# Substitutions in a minibinder for glutathione peroxidase

The target is glutathione peroxidase from Saprospirales.

Target sequence: MKAIYDIEIKGIDGSRIDLHQYEGKKILIVNVASECGYTPQYTQMQELYDNYQDSLVVIGVPCDDFGGQEPGSHEEILKFCKSKYSVTFPMTEKVGIIHHTHPLFQFLSQKSLNGRLETDVTWNFHKFIIDEQGHLLAHFPSSISPLSDDIISLIATDHGG

Starting binder: RERLVKALIELLEKLIEKSQNFPFFLAYLKETLDEVKNEPEEYTVETLVRRARNAAMEYGPRHPPPGVDKEEAKKEAQRIYRKFEEAYEEYENQ

Modelled complex:
Amino acid sequence: MKAIYDIEIKGIDGSRIDLHQYEGKKILIVNVASECGYTPQYTQMQELYDNYQDSLVVIGVPCDDFGGQEPGSHEEILKFCKSKYSVTFPMTEKVGIIHHTHPLFQFLSQKSLNGRLETDVTWNFHKFIIDEQGHLLAHFPSSISPLSDDIISLIATDHGG
Amino acid sequence: RERLVKALIELLEKLIEKSQNFPFFLAYLKETLDEVKNEPEEYTVETLVRRARNAAMEYGPRHPPPGVDKEEAKKEAQRIYRKFEEAYEEYENQ
Repeated sequence: MKAIYDIEIKGIDGSRIDLHQYEGKKILIVNVASECGYTPQYTQMQELYDNYQDSLVVIGVPCDDFGGQEPGSHEEILKFCKSKYSVTFPMTEKVGIIHHTHPLFQFLSQKSLNGRLETDVTWNFHKFIIDEQGHLLAHFPSSISPLSDDIISLIATDHGG
Repeated sequence: RERLVKALIELLEKLIEKSQNFPFFLAYLKETLDEVKNEPEEYTVETLVRRARNAAMEYGPRHPPPGVDKEEAKKEAQRIYRKFEEAYEEYENQ
């Protein structure tokens, strides 16, 4: 089973995000946008992160491919997240999912790469949960709240190997 | 420009009326309406057009009312957006 940790992605502030730092924690990865009907889910993402910081990291991944709903620069996106939703979890650089698919989303979408699930991301705010050893555990469509019982149940359960 | 702001407000109010069963989309519409009413000067013409189009586009395909055929919801979204589009055409012709 393949782990996510060797995949490289930059933080929205230009820093390097080394996924190895999250070994031992679950990872919730969400493709996000600032002008989407689901954008208020930032509130639930932050609440989940606040409640489970010892065992979970949340990573927001901006993408403009779904409806053109993330048009801003990295600086504008970061300002939006911090000022409107008080986001403290990591945000990455803006990536492609439909166009010029970033290796992170190749891994998340393709069973041949992640060893578990085949899915298409079709809208903003799709969710992927990675277990404490870096393996893809589950995914959820846009309409599912980050605070849904299904997501909380997975986050609160130790999936150690 | 004031006409476009008013047209966006009317569009958002109509979509709010029709979107009561979708708590995230409803929240998004209400937050957008509050922003455009209280700080309209922060909205460029490009932003007004983008926000109107995006809100209408999401109403039909993403958030169809319960029991409503998707094509009917899409047509209603187009009618709601048409009113904004008419204001934008008048703006461009001035």

All structures and effects here are predictions from computation, untested by experiment.

## Helices 2 and 3

What does A to L at position 27, with R to K at position 51, do to binding? In the template (the best binder so far, here the starting one), A27 rests on target P40 and R51 on target E35.

Predicted binding weakens. L27 still meets P40, but K51 has no lasting target contact. Lysine's shorter reach may be responsible, though the larger leucine could contribute.

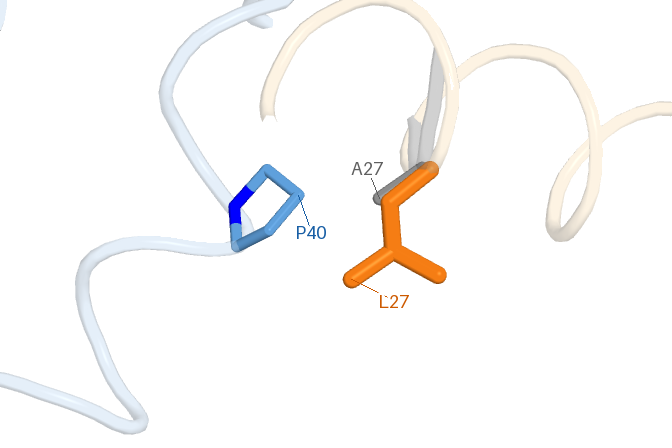
A to L at binder position 27 beside target P40, with the old side chain gray, the new one orange and the target blue. Only one of the repeated predictions is pictured each time, with dashes for its possible hydrogen bonds; some don't hold up in repeat predictions, and the text doesn't count them.

Does A to G at position 27, with E to N at position 58, bring stronger binding? Binder A27 touches target P40, while E58 lies against target C36 and W123 and hydrogen-bonds to Q69 and the G37 backbone.

No, predicted binding weakens sharply, and the mutant has no reliable placement on the target. Glycine may loosen helix 2, and the shorter, neutral asparagine may miss glutamate's partners.

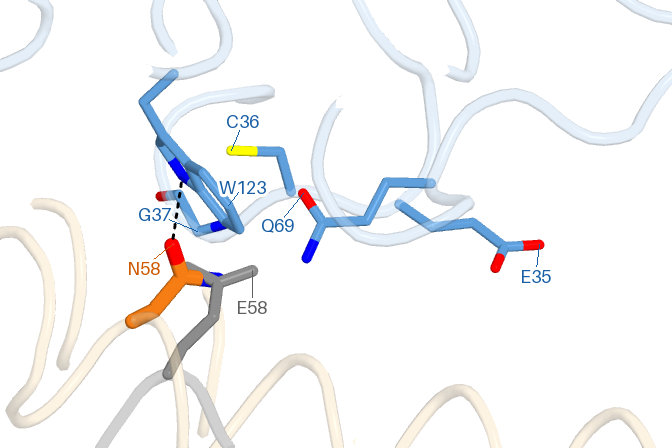
E to N at binder position 58, with target C36, G37, Q69 and W123.

## The loop at target W123 and the neighboring helices

Does R to M at position 62, with A to G at position 77, make a better binder? Loop residue R62 leans on target W123; A77, in helix 4, makes no regular target contact.

Yes, the prediction improves, and this mutant becomes the template. M62 keeps the W123 contact and G77 stays off the interface, while binder E31 loses its salt bridge to target K84. Nonpolar methionine may suit the tryptophan ring, but its effect cannot be separated from glycine's.

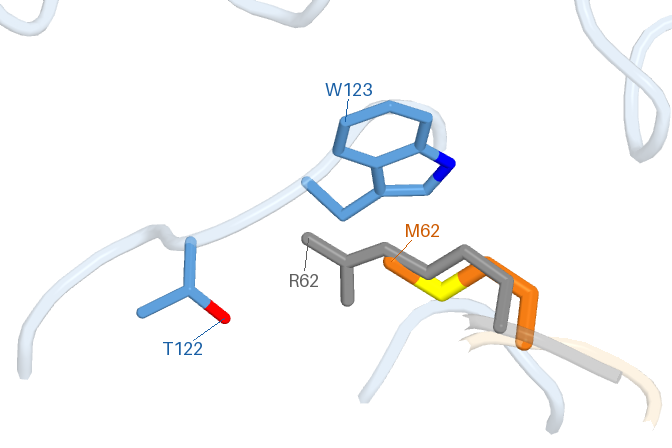
R to M at binder position 62, with target T122 and W123.

What happens when the binder carries F to Y at position 24 and R to Y at position 51? F24 nestles among target Y38, P40, Q41, Q44 and S145, and R51 touches target E35.

Binding is predicted to deteriorate. Both tyrosines keep those contacts, Y24 adds a hydrogen bond to target S145, and binder E31 regains its bridge to target K84. These contacts do not explain the decline, though losing a positive charge beside target E35 might.

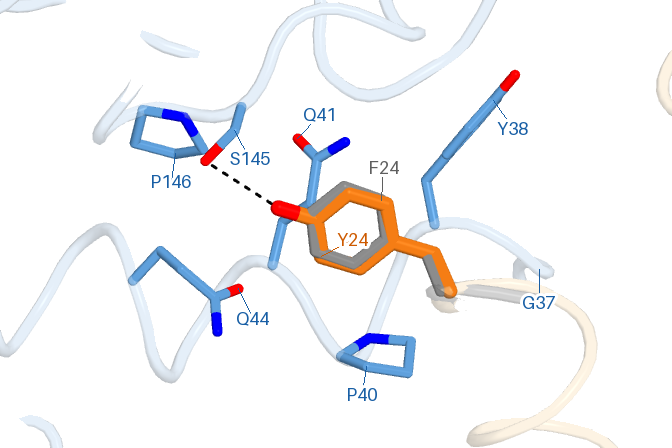
F to Y at binder position 24, with target Y38, P40, Q41, Q44 and S145.

Would I regret ordering E to D at position 35 with M to F at position 62? The binder's own E35, in helix 2, forms a salt bridge with target K84, and M62 touches target W123.

No, predicted binding improves, and both substitutions enter the template. D35 keeps the bridge and F62 stays on W123. Ring-against-ring packing could help, although neither substitution is tried alone.

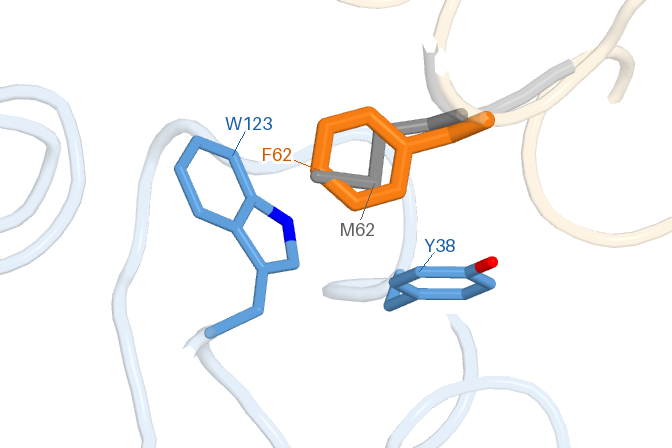
M to F at binder position 62, with target Y38 and W123.

Does R to K at position 51, with F to M at position 62, improve complementarity? Binder R51 now both touches and forms a salt bridge with target E35, while F62 lies on target W123.

No, modelled binding is much worse. M62 still reaches W123, but K51 only grazes target E35, and binder Y28 loses its hydrogen bond to that residue's backbone. Methionine served in an earlier template, so the size of the drop casts suspicion on lysine.

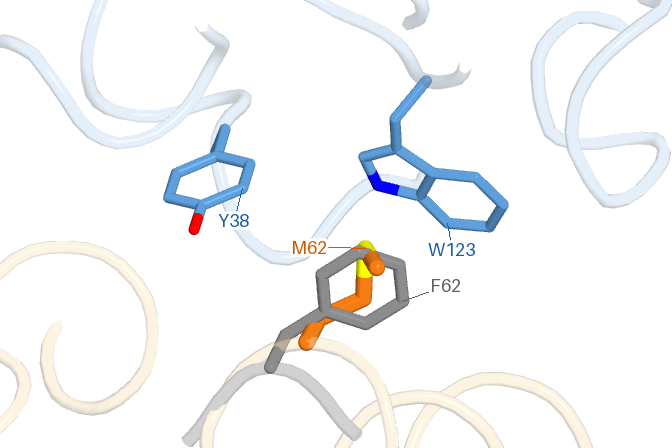
F to M at binder position 62, with target Y38 and W123.

## Around target K84 and E35

What do A to Q at position 27, E to D at position 31 and D to E at position 35 do to binding? Binder A27 touches target P40, E31 hydrogen-bonds to target Y85, and D35 pairs with target K84.

Predicted binding strengthens, and all three join the template. Q27 stays on P40, and D31 packs against K84 and forms a salt bridge with it. Binder E35 hardly reaches K84, and R51 loses its bridge to target E35. Position 31 may be a better place from which to engage the lysine, but the credit cannot be divided.

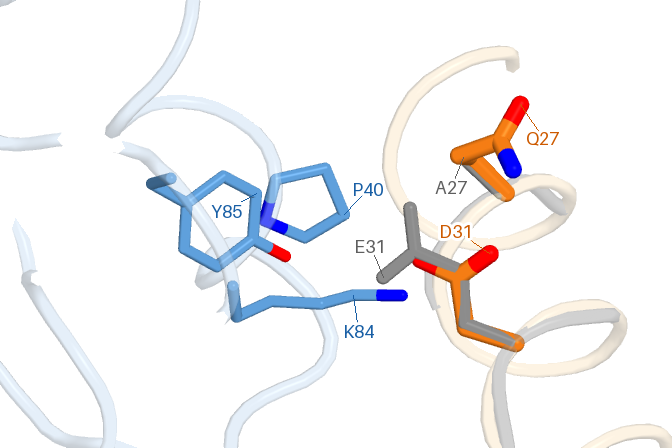
E to D at binder position 31 and A to Q at position 27, with target P40, K84 and Y85.

Does L to I at position 11, with R to K at position 51, outdo the template? L11, in helix 1, has no persistent target contact, whereas R51 rests against target E35.

No, computed binding weakens. I11 remains off the interface, K51 scarcely meets target E35, and binder Y28 again loses its backbone hydrogen bond there. Arginine's broad, flat end may support this site in a way lysine cannot, though isoleucine could also disturb the fold.

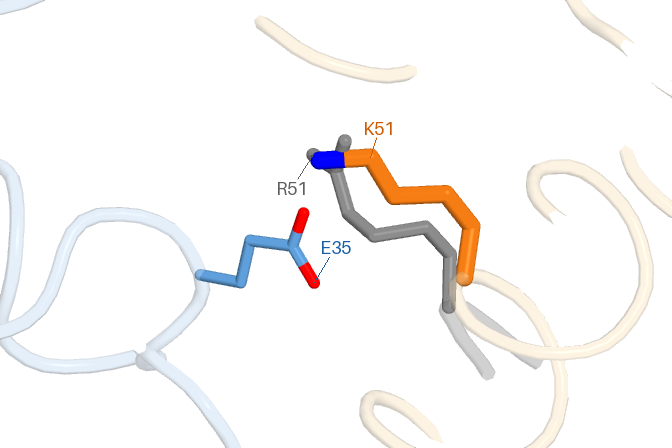
R to K at binder position 51, with target E35.

Does D to E at position 31, with R to K at position 51, make a better binder? Binder D31 packs and pairs with target K84, and R51 touches target E35.

No, a far worse one by prediction. E31 keeps the salt bridge and hydrogen-bonds to target Y85, but no longer packs on K84. K51 only brushes target E35, and binder Y28's hydrogen bond disappears again. Lysine is the recurring suspect, and the longer acid may add to the cost.

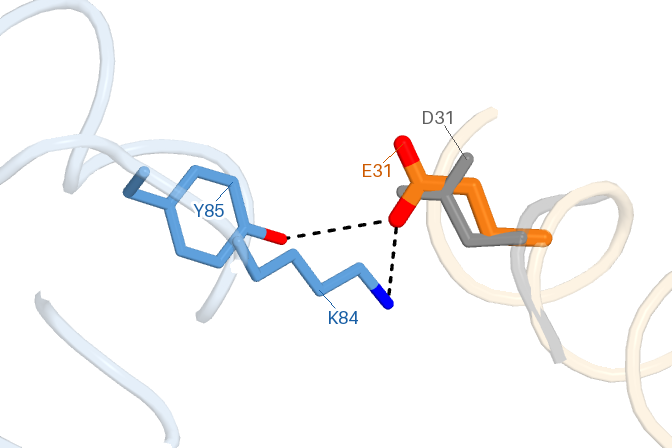
D to E at binder position 31, with target K84 and Y85.

## The aromatic contacts and the target's E35–G37 loop

What happens with T to N at position 44 and F to V at position 62? Binder T44 sits in a loop without regular target contact, and F62 touches target W123.

Binding is expected to improve, making this mutant the template. N44 stays off the interface, V62 touches both target Y38 and W123, and binder M57 now reaches W123. Compact valine may let the surfaces settle closer, though a role for N44 remains possible.

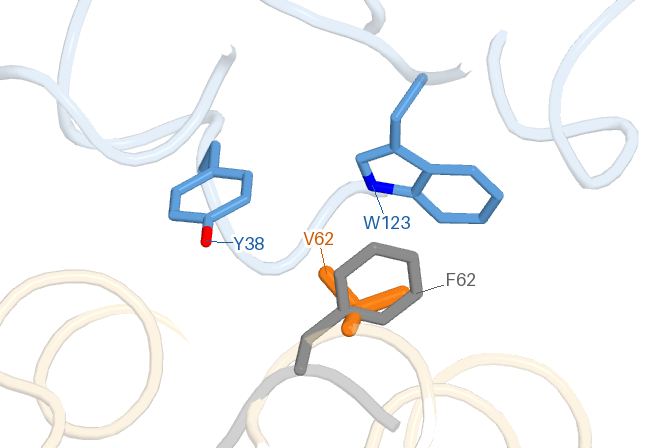
F to V at binder position 62, with target Y38 and W123.

Would I regret ordering F to A at position 24, Y to A at position 28 and R to K at position 50? F24 fills the target patch around Y38 and P40. Y28 covers target E35, C36, G37 and P40 and hydrogen-bonds to the E35 backbone. R50 pairs with target E35 and touches P71.

Probably: predicted binding falls steeply, with no trustworthy bound arrangement. Removing two rings likely strips away much of the packing, and lysine's share is unknown.

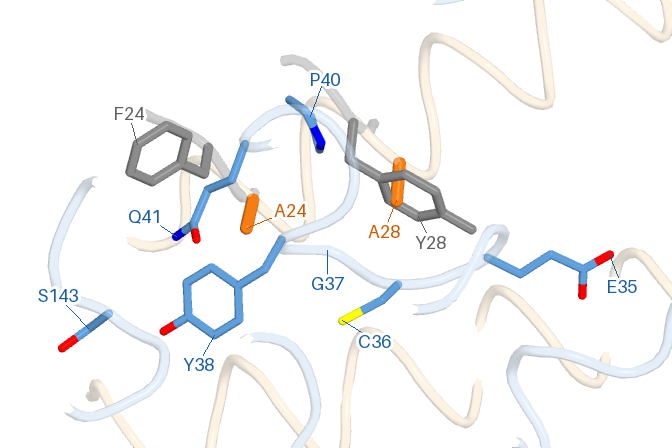
F to A at binder position 24 and Y to A at position 28, overlaid on the template's pose, with target E35, C36, G37, Y38 and P40.

Does R to H at position 50, with R to K at position 51, improve complementarity? Both binder arginines meet target E35, R50 through a salt bridge, and R50 also touches target P71.

No, modelled binding worsens greatly. H50 touches and hydrogen-bonds to target E35, but the bridge is gone and K51 has no stable contact. Binder Y28 loses its hydrogen bond, while N54 gains bonds to target Q69 and the E35 backbone. These neutral bonds seem a poor exchange for the arginines.

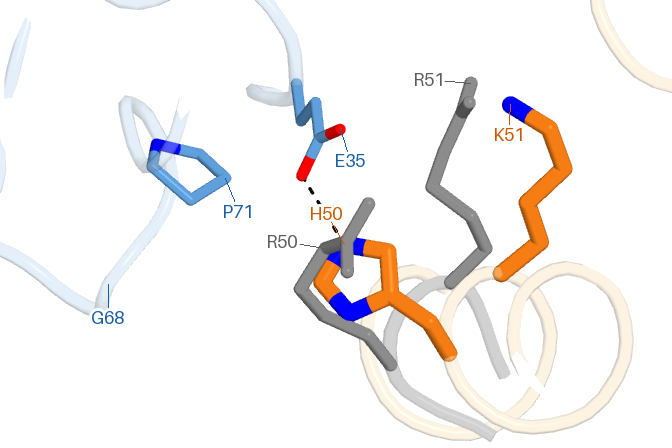
R to H at binder position 50 and R to K at position 51, with target E35, G68 and P71.

What do F to D at position 24 and F to L at position 25 do to binding? F24 spans target Y38, P40, Q41, Q44 and S145. F25 lies on target G37, and their backbones share a hydrogen bond.

Predicted binding weakens. D24 touches Y38 and hydrogen-bonds to Q41, L25 retains only the backbone bond, and binder M57 leaves target W123. The smaller side chains probably cover too little surface.

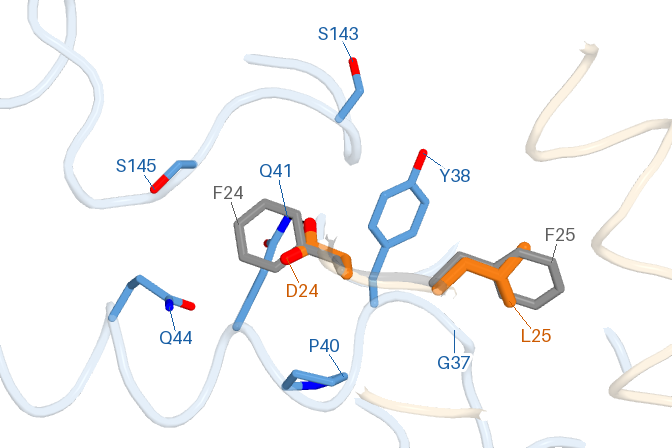
F to D at binder position 24 and F to L at position 25, with target G37, Y38, P40 and Q41.

Does Y to L at position 28, with N to Y at position 54, bring stronger binding? Binder Y28 lies along the target's E35–G37 loop and P40, bonding to the E35 backbone, and N54 touches target Q69.

No, computed binding is far weaker, and the mutant's position on the target is uncertain. Leucine lacks both ring and hydroxyl, while a bulky Y54 may crowd the interface.

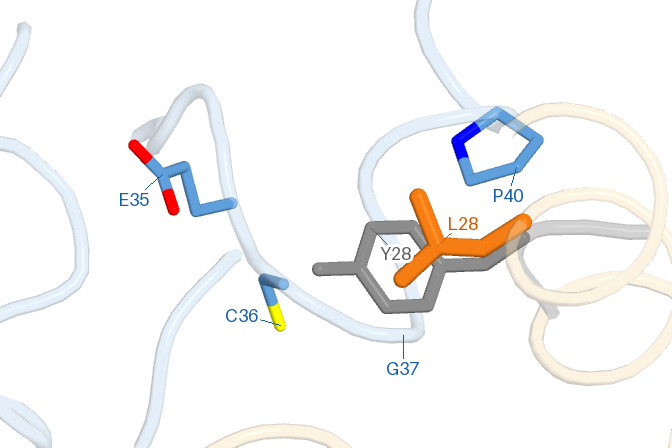
Y to L at binder position 28, with target E35, C36, G37 and P40.

Does E to N at position 58, with V to Q at position 62, make a better binder? E58 hydrogen-bonds to target Q69 and the G37 backbone and touches W123; V62 meets target Y38 and W123.

No, the prediction is much worse. N58 and Q62 keep only their W123 contacts, and binder M57 loses its own, although H63 gains one with target G37. The missing hydrogen bonds and reduced nonpolar packing probably both matter.

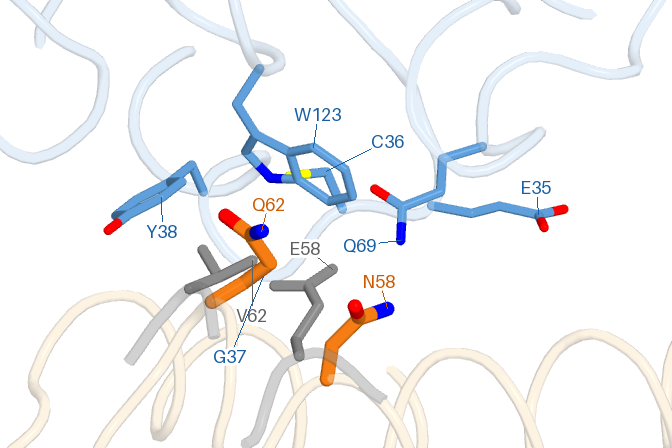
E to N at binder position 58 and V to Q at position 62, with target G37, Y38, Q69 and W123.

## The whole interface

The best design carries Q27, D31, N44, V62 and G77, with position 35 back at its original E. It is predicted to bind far better than the start, with a confidently modelled interface.

Final binder: RERLVKALIELLEKLIEKSQNFPFFLQYLKDTLDEVKNEPEEYNVETLVRRARNAAMEYGPVHPPPGVDKEEAKKEGQRIYRKFEEAYEEYENQ

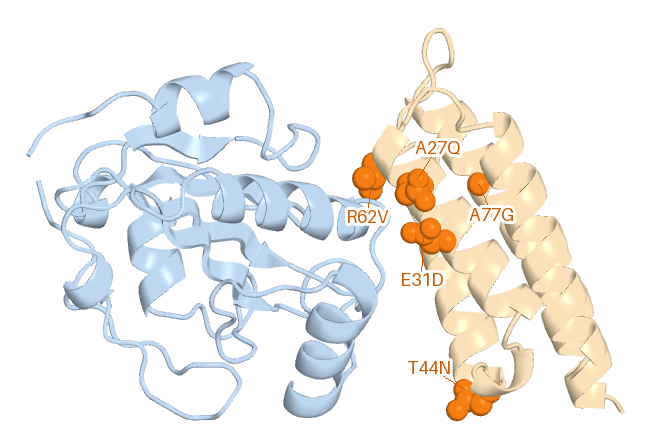
The final complex, with the target pale blue, the binder pale orange and side chains that differ from the start as orange spheres.

Because substitutions came in groups, preferences at single positions are inferences. On binder helix 2, the predictions favor F24 against the target's Y38–Q44 patch, F25 on G37, and Y28 along the E35–G37 loop. Q27 fits beside target P40, and acids at 31 and 35 face target K84, with aspartate favored at 31.

On helix 3, they favor arginines at 50 and 51 beside target E35, and E58 for its hydrogen bonds to target G37 and Q69. A nonpolar residue at loop position 62, valine in the best design, suits target Y38 and W123, with binder M57 alongside.

The predictions argue against shrinking the helix 2 rings, shortening E58 to asparagine, or treating lysine as a stand-in for R51: every mutant with K51 fares worse than its template.